# Mutations in a minibinder against a metallopeptidase domain-containing protein

The target was a metallopeptidase domain-containing protein from a marine sediment metagenome.

Target sequence: MKILAKIPSQIKIGALRANVTIVPYIHADDNFRGLFNQRTEELQIDNQLGGRARDMTFLHEILHMIAINYELGENESDVSRLANGIFEFLYYGLGIELDWSDISGTP

Starting binder sequence: MSKKEKYEAKLDYYADKLFELLKGEKNKEKTYYGMLIALIFLAIMKQHPEKAEEIIDILIEAFKKVFEPETLEKVKEILKEMLDELKKIQ

A model of the two together, with the target as the first chain:
């Protein structure tokens, strides 16, 4: 397998929108993080991330968008656990790979 | 409307129905997990309309691991109706 799932440059979840970009500095202290900013409608991924770390960080930020839009509440540890589990299911279980080729700033 | 626009409009319509059902699930973690799984697979169906039936089958199998039988049957009804409507466009 398999299927390349292309990351869209704009994400829509209910009323939320996010422009997806890879940028040089989000979390200088953490180094490998993402950020969904509801006010600016930006979903940013650190350009130092590669491979699985980038994919899992993207899923992590998507989970925050879902939690916000549907008022589910969130716990960072639970979101990380879910993002890791979904990544493993997609990649190892189904052979689905995230394709970042359309995203601005992709190294 | 083009075939692509009809397909995406139907997919959005059934996605909304599915998410309203999932929002009603009492267990928050199941709701969270189900919505993320659904979002990912619906996005893949937009990109690969020719694989819609295969993807819906996989989605149903994933949801069997998450939901109680009553909820699962309602989810299956929505997904099967969606597949039937999507096939009419293809």
């Amino acid at each position: 397998m398999k299927i390349l799932a292309k990351i869209p440059s704009q994400i829509k979840i209910g009323a939320l929108r996010a422009n997806v970009t890879i940028v040089p500095y989000i979390h200088a202290d953490d180094n490998f993080r993402g950020l969904f900013n509801q006010r600016t409608e930006e979903l940013q991924i650190d350009n130092q991330l590669g491979g699985r770390a980038r994919d899992m960080t993207f899923l992590h930020e998507i989970l925050h968008m879902i939690a916000i839009n549907y008022e589910l509440g969130e716990n960072e540890s639970d979101v990380s656990r879910l993002a890791n589990g979904i990544f493993e299911f997609l990649y190892y279980g189904l052979g689905i790979e995230l394709d970042w080729s359309d995203i601005s700033g992709t190294p | 409307m083009s075939k692509k626009e009809k397909y995406e409009a139907k997919l959005d319509y059934y996605a909304d129905k599915l998410f309203e059902l999932l929002k009603g699930e009492k267990n928050k973690e199941k709701t969270y997990y189900g919505m993320l799984i659904a979002l990912i697979f619906l996005a893949i169906m937009k990109q690969h309309p020719e694989k819609a039936e295969e993807i819906i089958d996989i989605l149903i199998e994933a949801f069997k691991k998450v939901f109680e039988p009553e909820t699962l049957e309602k989810v299956k009804e929505i997904l099967k109706e969606m597949l039937d409507e999507l096939k009419k466009i293809q």

All structures and effects on binding described here were predicted computationally rather than measured.

## Tyr33 to Phe and His48 to Tyr

Mutating binder Tyr33 to Phe and His48 to Tyr improved predicted binding, and this mutant became the working design. In helix 2, Tyr33 had lain against target Leu82 and Ile86, whereas Phe33 met Phe89, and binder Ile37 gained contact with target Leu90. In a loop, Tyr48 lost the histidine's hydrogen bond to the target Leu4 backbone and only grazed Ile3 and Leu4. Better nonpolar packing may have outweighed that loss, but the mutations were not separated.

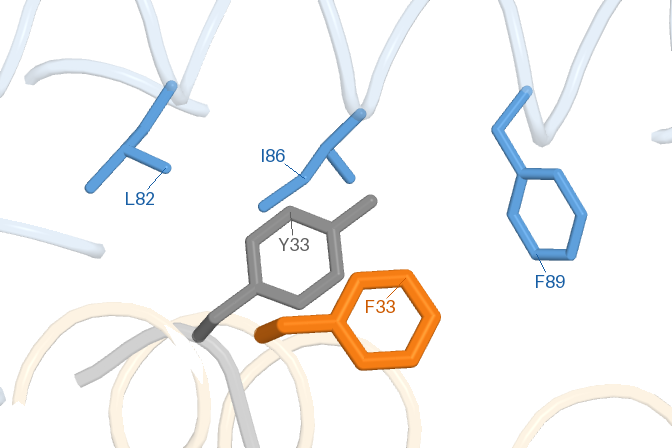
Tyr33 (gray) to Phe (orange), with target Leu82, Ile86 and Phe89 in blue. These views use one predicted model apiece and draw its polar contacts as dashes; only those that persist from model to model count as bonds in the text.

## Glu29 to Arg and Phe41 to Tyr

This mutant ranked far worse than the working design and could not be placed reliably on the target. In helix 2, Glu29 had formed a salt bridge with target Arg81, despite lying near Asp78, and Phe41 had contacted target Leu94 and Ile96. Repulsion from Arg81 or a hydroxyl among nonpolar residues could each have been responsible.

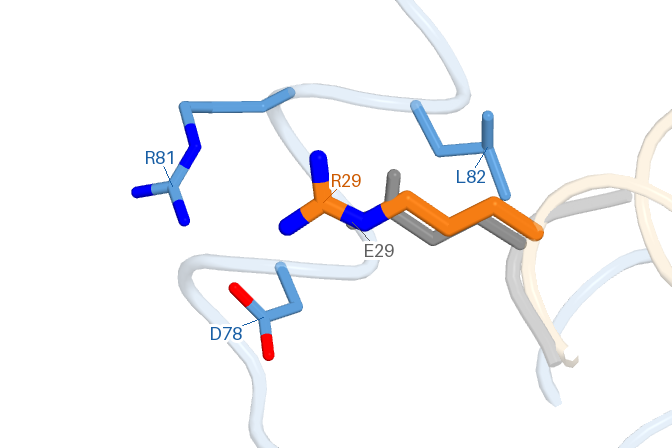
Glu29 to Arg, with target Asp78, Arg81 and Leu82.

## Tyr32 to His and Ala62 to Leu

Together these mutations were computed to be strongly unfavorable, leaving the binding mode uncertain. Tyr32 in helix 2 had contacted target Leu63, Ile66, Ala67, Leu72 and Leu82 and hydrogen-bonded to the Gly73 backbone. Histidine may have filled that site poorly, or leucine may have been too large where Ala62, in helix 3, met target Phe89.

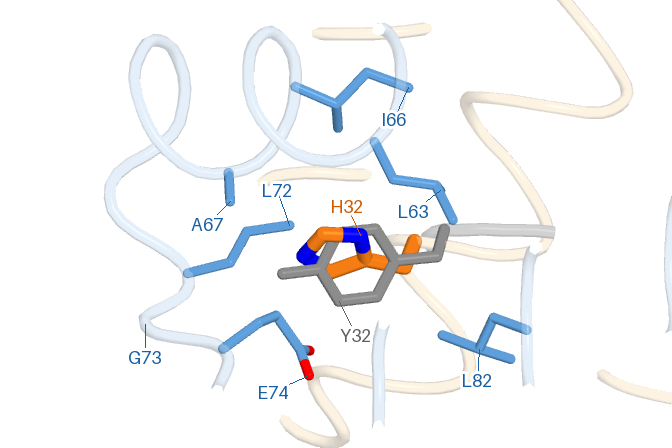
Tyr32 to His, with target Leu63, Ile66, Leu72, Gly73 and Leu82.

## Ile40 to Gln

Ile40 to Gln alone sharply reduced predicted binding, and no dependable complex emerged. Ile40 in helix 2 had rested against target Leu90, a nonpolar neighbor that probably could not compensate an amide for lost hydrogen bonds to water.

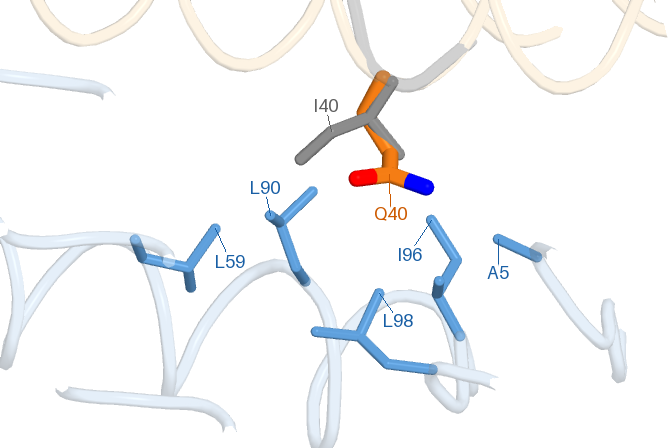
Ile40 to Gln, with target Leu59, Leu90 and Ile96.

## Leu36 to Val and Gln47 to Met

This pair of helix 2 mutations ranked lower. The shorter Val36 retained target Leu63 and Ile86 but no longer reached Leu59 or Ile62. Met47 lay against target Ala5 and Lys6 without the glutamine's hydrogen bond to the Lys6 backbone. Either loss could explain the decline.

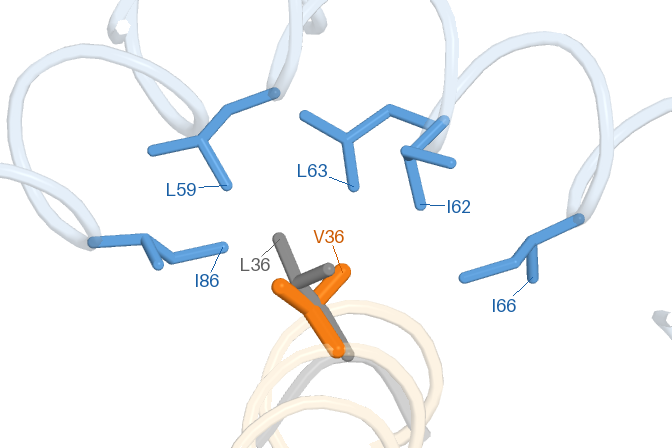
Leu36 to Val, with target Leu59, Ile62, Leu63 and Ile86.

## Phe33 to His

With Phe33 mutated to His, the binder ranked far lower and its placement became uncertain. Phe33 had contacted target Phe89, and the smaller, more polar imidazole was probably a poor partner for that hydrophobic surface.

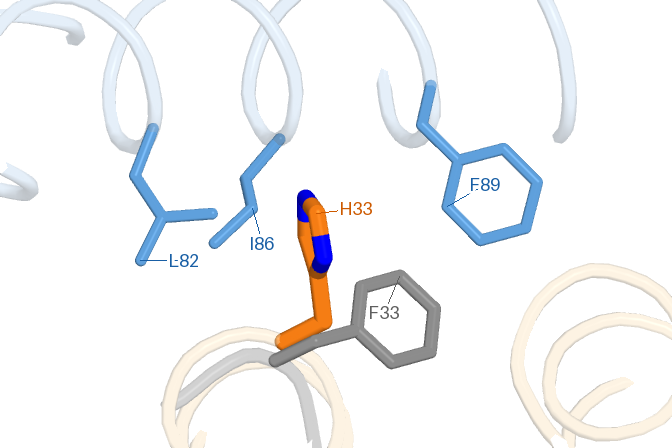
Phe33 to His, with target Leu82, Ile86 and Phe89.

## Phe19 to Ala and Leu36 to Phe

Predicted binding was greatly reduced in this mutant, which gave no trustworthy interface. Alanine removed the helix 1 ring that had met target Tyr70, while phenylalanine may have crowded the space Leu36 occupied among target Leu59, Ile62, Leu63 and Ile86. The two effects could not be distinguished.

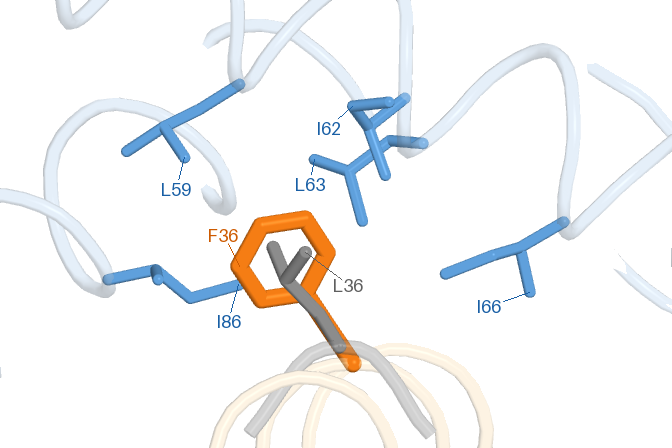
Leu36 to Phe, with target Leu59, Ile62, Leu63 and Ile86.

## Phe33 to Gln

Phe33 to Gln was computed to be unfavorable. Gln33 contacted target Ile86 in place of Phe89, and binder Ile37 lost target Leu90. Like the more damaging histidine mutation, this suggested a preference for a nonpolar side chain here.

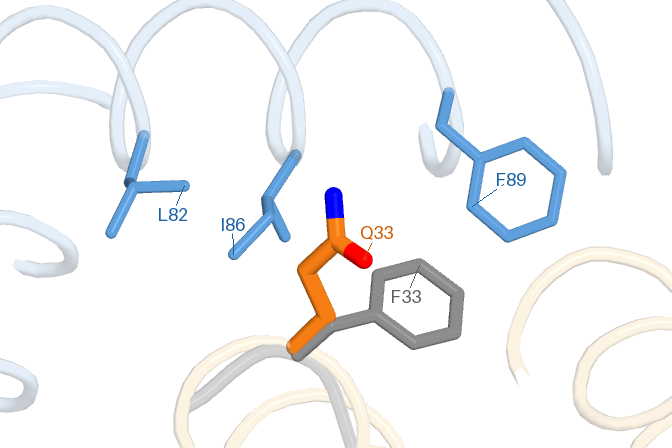
Phe33 to Gln, with target Leu82, Ile86 and Phe89.

## Lys28 to Tyr and Tyr48 to Trp

The double mutant ranked much worse, with no well-defined binding mode. Lys28 in helix 2 had contacted target Leu72 and hydrogen-bonded to its backbone, whereas Tyr48 had only brushed target Ile3 and Leu4. Loss of that bond or added bulk might have contributed, but the contacts did not settle the cause.

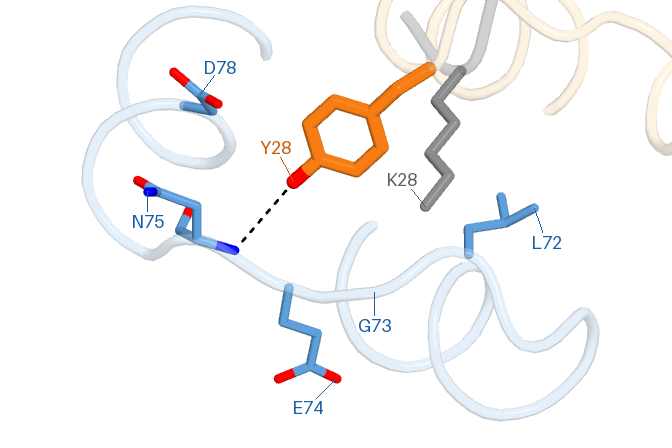
Lys28 to Tyr, with target Leu72, Gly73 and Asp78.

## Ala15 to Gln and Phe19 to Leu

These helix 1 mutations greatly improved predicted binding, and both entered the working design. Ala15 had made no consistent target contact, but the longer, polar Gln15 hydrogen-bonded to the target Lys12 backbone. Leu19 preserved the phenylalanine's contact with target Tyr70. Elsewhere, binder Tyr48 gained a hydrogen bond to the target Leu4 backbone.

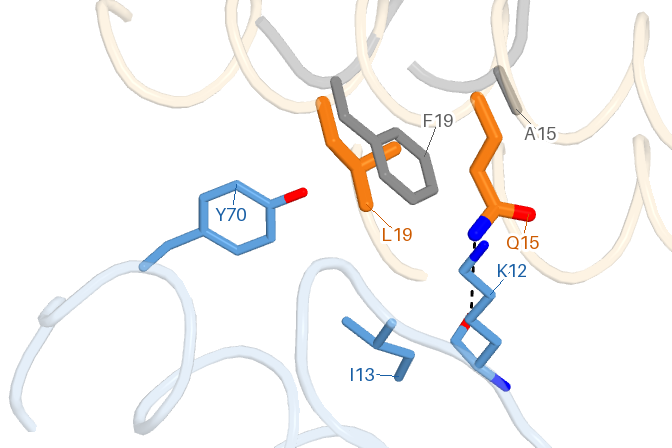
Ala15 to Gln and Phe19 to Leu, with target Lys12, Ile13 and Tyr70.

## Leu19 to Lys

The Leu19 to Lys mutant ranked far lower than the new working design, and the complex could not be modelled reliably. Leucine had offered a nonpolar surface to target Tyr70, where a charged side chain was probably costly to accommodate.

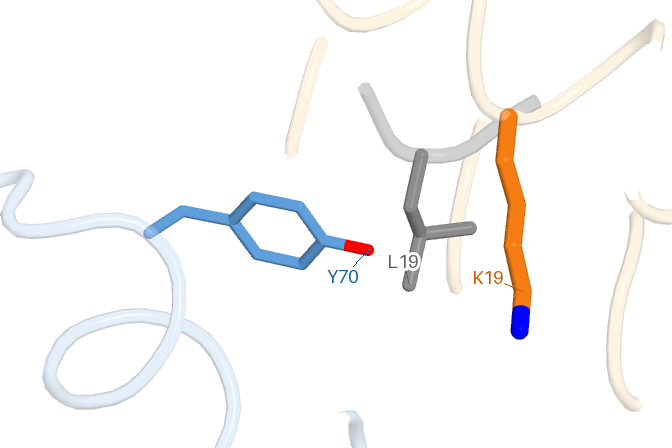
Leu19 to Lys, with target Tyr70.

## Lys28 to Trp and Leu36 to Glu

Predicted binding was essentially unchanged by this pair, which was not retained. Trp28 exchanged the lysine's hydrogen bond to the target Leu72 backbone for contact with Asp78. Glu36 kept the leucine's contacts with target Leu59, Ile62, Leu63 and Ile86. Binder Phe33 lost a contact with target Ile86, and binder Gln47 a hydrogen bond to the target Leu4 backbone. Glutamate may have mimicked leucine's reach, but the contacts did not explain why a charge was tolerated in so nonpolar a site.

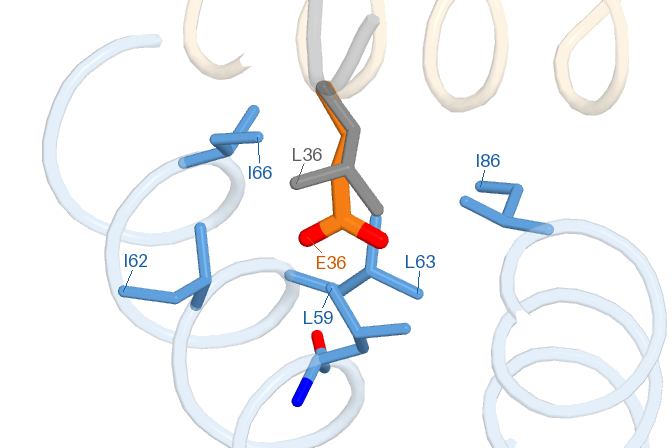
Leu36 to Glu, with target Leu59, Ile62, Leu63 and Ile86.

## Lys28 to Leu and Tyr32 to Asn

This combination was computed to be highly unfavorable and yielded no credible bound arrangement. Leucine could not supply the lysine's hydrogen bond to target Leu72, and asparagine lacked the ring that had sat among target Leu63, Ile66, Ala67, Leu72 and Leu82. Because the Trp28 mutant had tolerated losing that bond, removal of Tyr32 seemed the likelier cause, although it was not isolated.

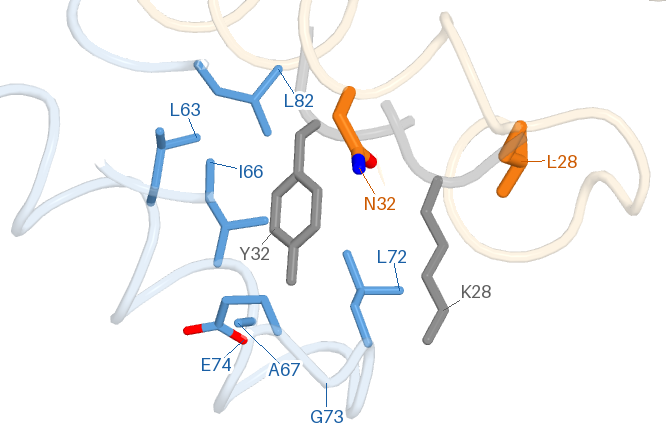
Lys28 to Leu and Tyr32 to Asn, superimposed on the earlier design's pose, with target Leu63, Ile66, Leu72 and Gly73.

## Met35 to Ile and Tyr48 to Gln

The mutant carrying both changes ranked far worse. In helix 2, Ile35 kept target Ile66 and Tyr70 but lost Leu72, which the longer methionine had reached. Gln48 kept the hydrogen bond to the target Leu4 backbone but lost Ile3. Binder Gln15, Phe33 and Gln47 also lost their respective interactions with target Lys12, Ile86 and Leu4, suggesting a wider disturbance.

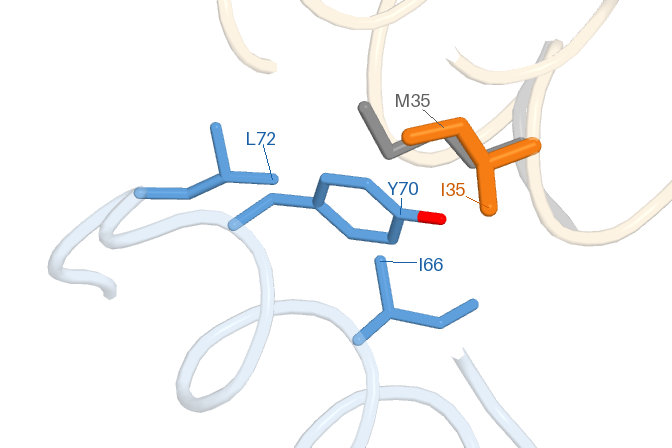
Met35 to Ile, with target Ile66, Tyr70 and Leu72.

## Leu19 to Phe

Reverting Leu19 to Phe reduced predicted binding. Phe19 reached target Ile13 as well as Tyr70, but binder Leu39 shifted from target Ile13 and Ile66 to Ile62, and binder Phe33 lost target Ile86. The larger ring apparently disturbed neighboring packing. With Gln15 still present, this comparison indicated that Leu19 made its own contribution.

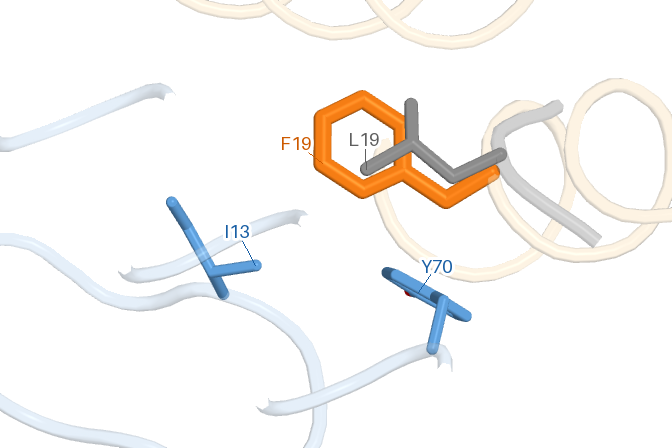
Leu19 to Phe, with target Ile13 and Tyr70.

## Ala43 to Met

The Ala43 to Met mutant ranked higher and became the working design. Ala43 in helix 2 had no persistent partner, whereas Met43 reached target Pro8. The added nonpolar contact probably outweighed the loss of the hydrogen bond between binder Gln47 and the target Leu4 backbone.

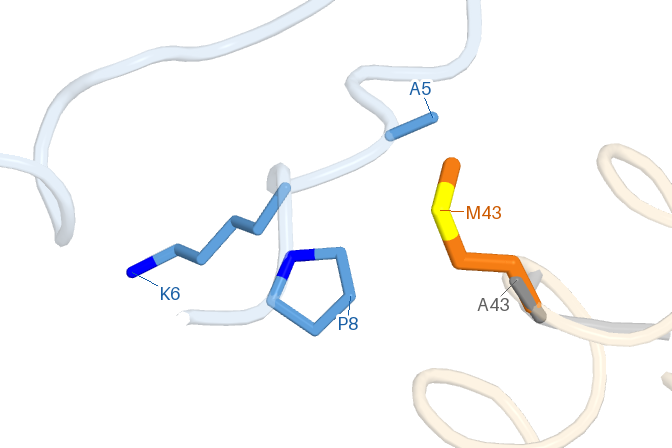
Ala43 to Met, with target Ala5, Lys6 and Pro8.

## Gln47 to Tyr

Gln47 to Tyr left the ranking about the same and was not kept. Tyr47 still touched target Lys6 but lacked the glutamine's hydrogen bond to that residue's backbone and its contact with Ala5. Binder Met43 gained target Ile7, while binder Tyr48 lost its bond to target Leu4 and binder Glu54 its contact with target Met1. The contacts did not show why these losses cost so little.

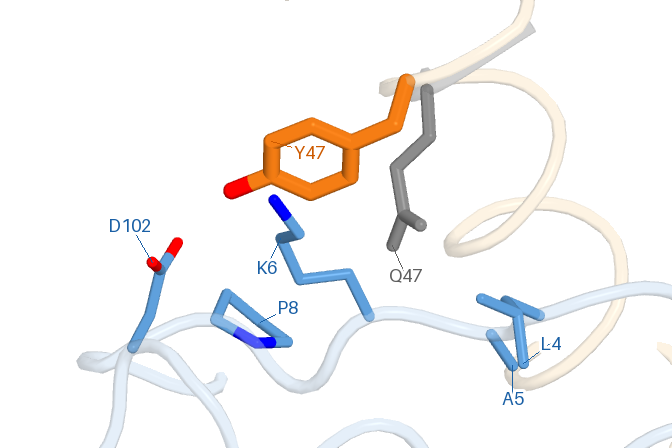
Gln47 to Tyr, with target Leu4, Ala5, Lys6 and Pro8.

## The final design

The best design carried Ala15 to Gln, Phe19 to Leu, Tyr33 to Phe, Ala43 to Met and His48 to Tyr. It ranked far better than the starting binder, and its interface was predicted with confidence.

Final binder sequence: MSKKEKYEAKLDYYQDKLLELLKGEKNKEKTYFGMLIALIFLMIMKQYPEKAEEIIDILIEAFKKVFEPETLEKVKEILKEMLDELKKIQ

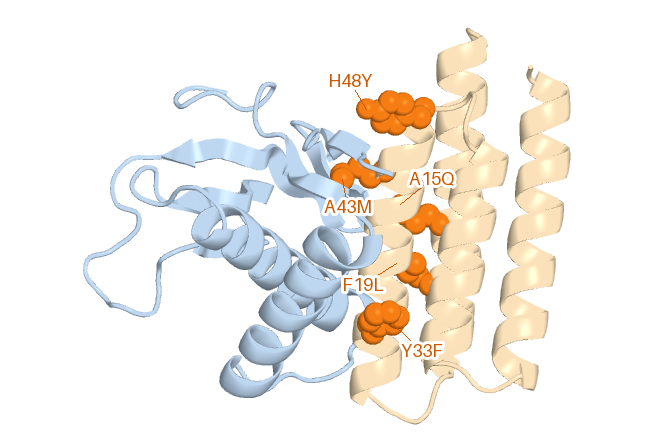
The final complex, with the target in pale blue, the binder in pale orange and the side chains that differ from the start as orange spheres.

## What the predictions favored

The predictions favored a largely nonpolar face on binder helix 2. Tyr32, Met35 and Leu36 covered the target surface around Leu63, Ile66 and Leu72, while binder Phe33, Ile37, Ile40 and Phe41 covered target Ile86, Phe89, Leu90, Leu94 and Ile96. Single mutations supported a nonpolar ring at binder position 33, a hydrophobic residue at 40, methionine's reach at 43 and, in helix 1, leucine at 19 against target Tyr70.

Around this core, the favored design hydrogen-bonded to the target backbone through Gln15, Lys28, Tyr32, Gln47 and Tyr48, although Lys28 and Gln47 appeared replaceable. Acidic binder residues Asp12 and Glu29 paired with target Lys12 and Arg81.

The clearest changes to avoid were polar residues at binder positions 33 and 40 and lysine or, less severely, phenylalanine at 19. Paired mutations argued more tentatively against a smaller polar residue at 32, β-branched residues at 35 and 36, a bulky ring at 36, a positive charge at 29 and a hydroxyl at 41.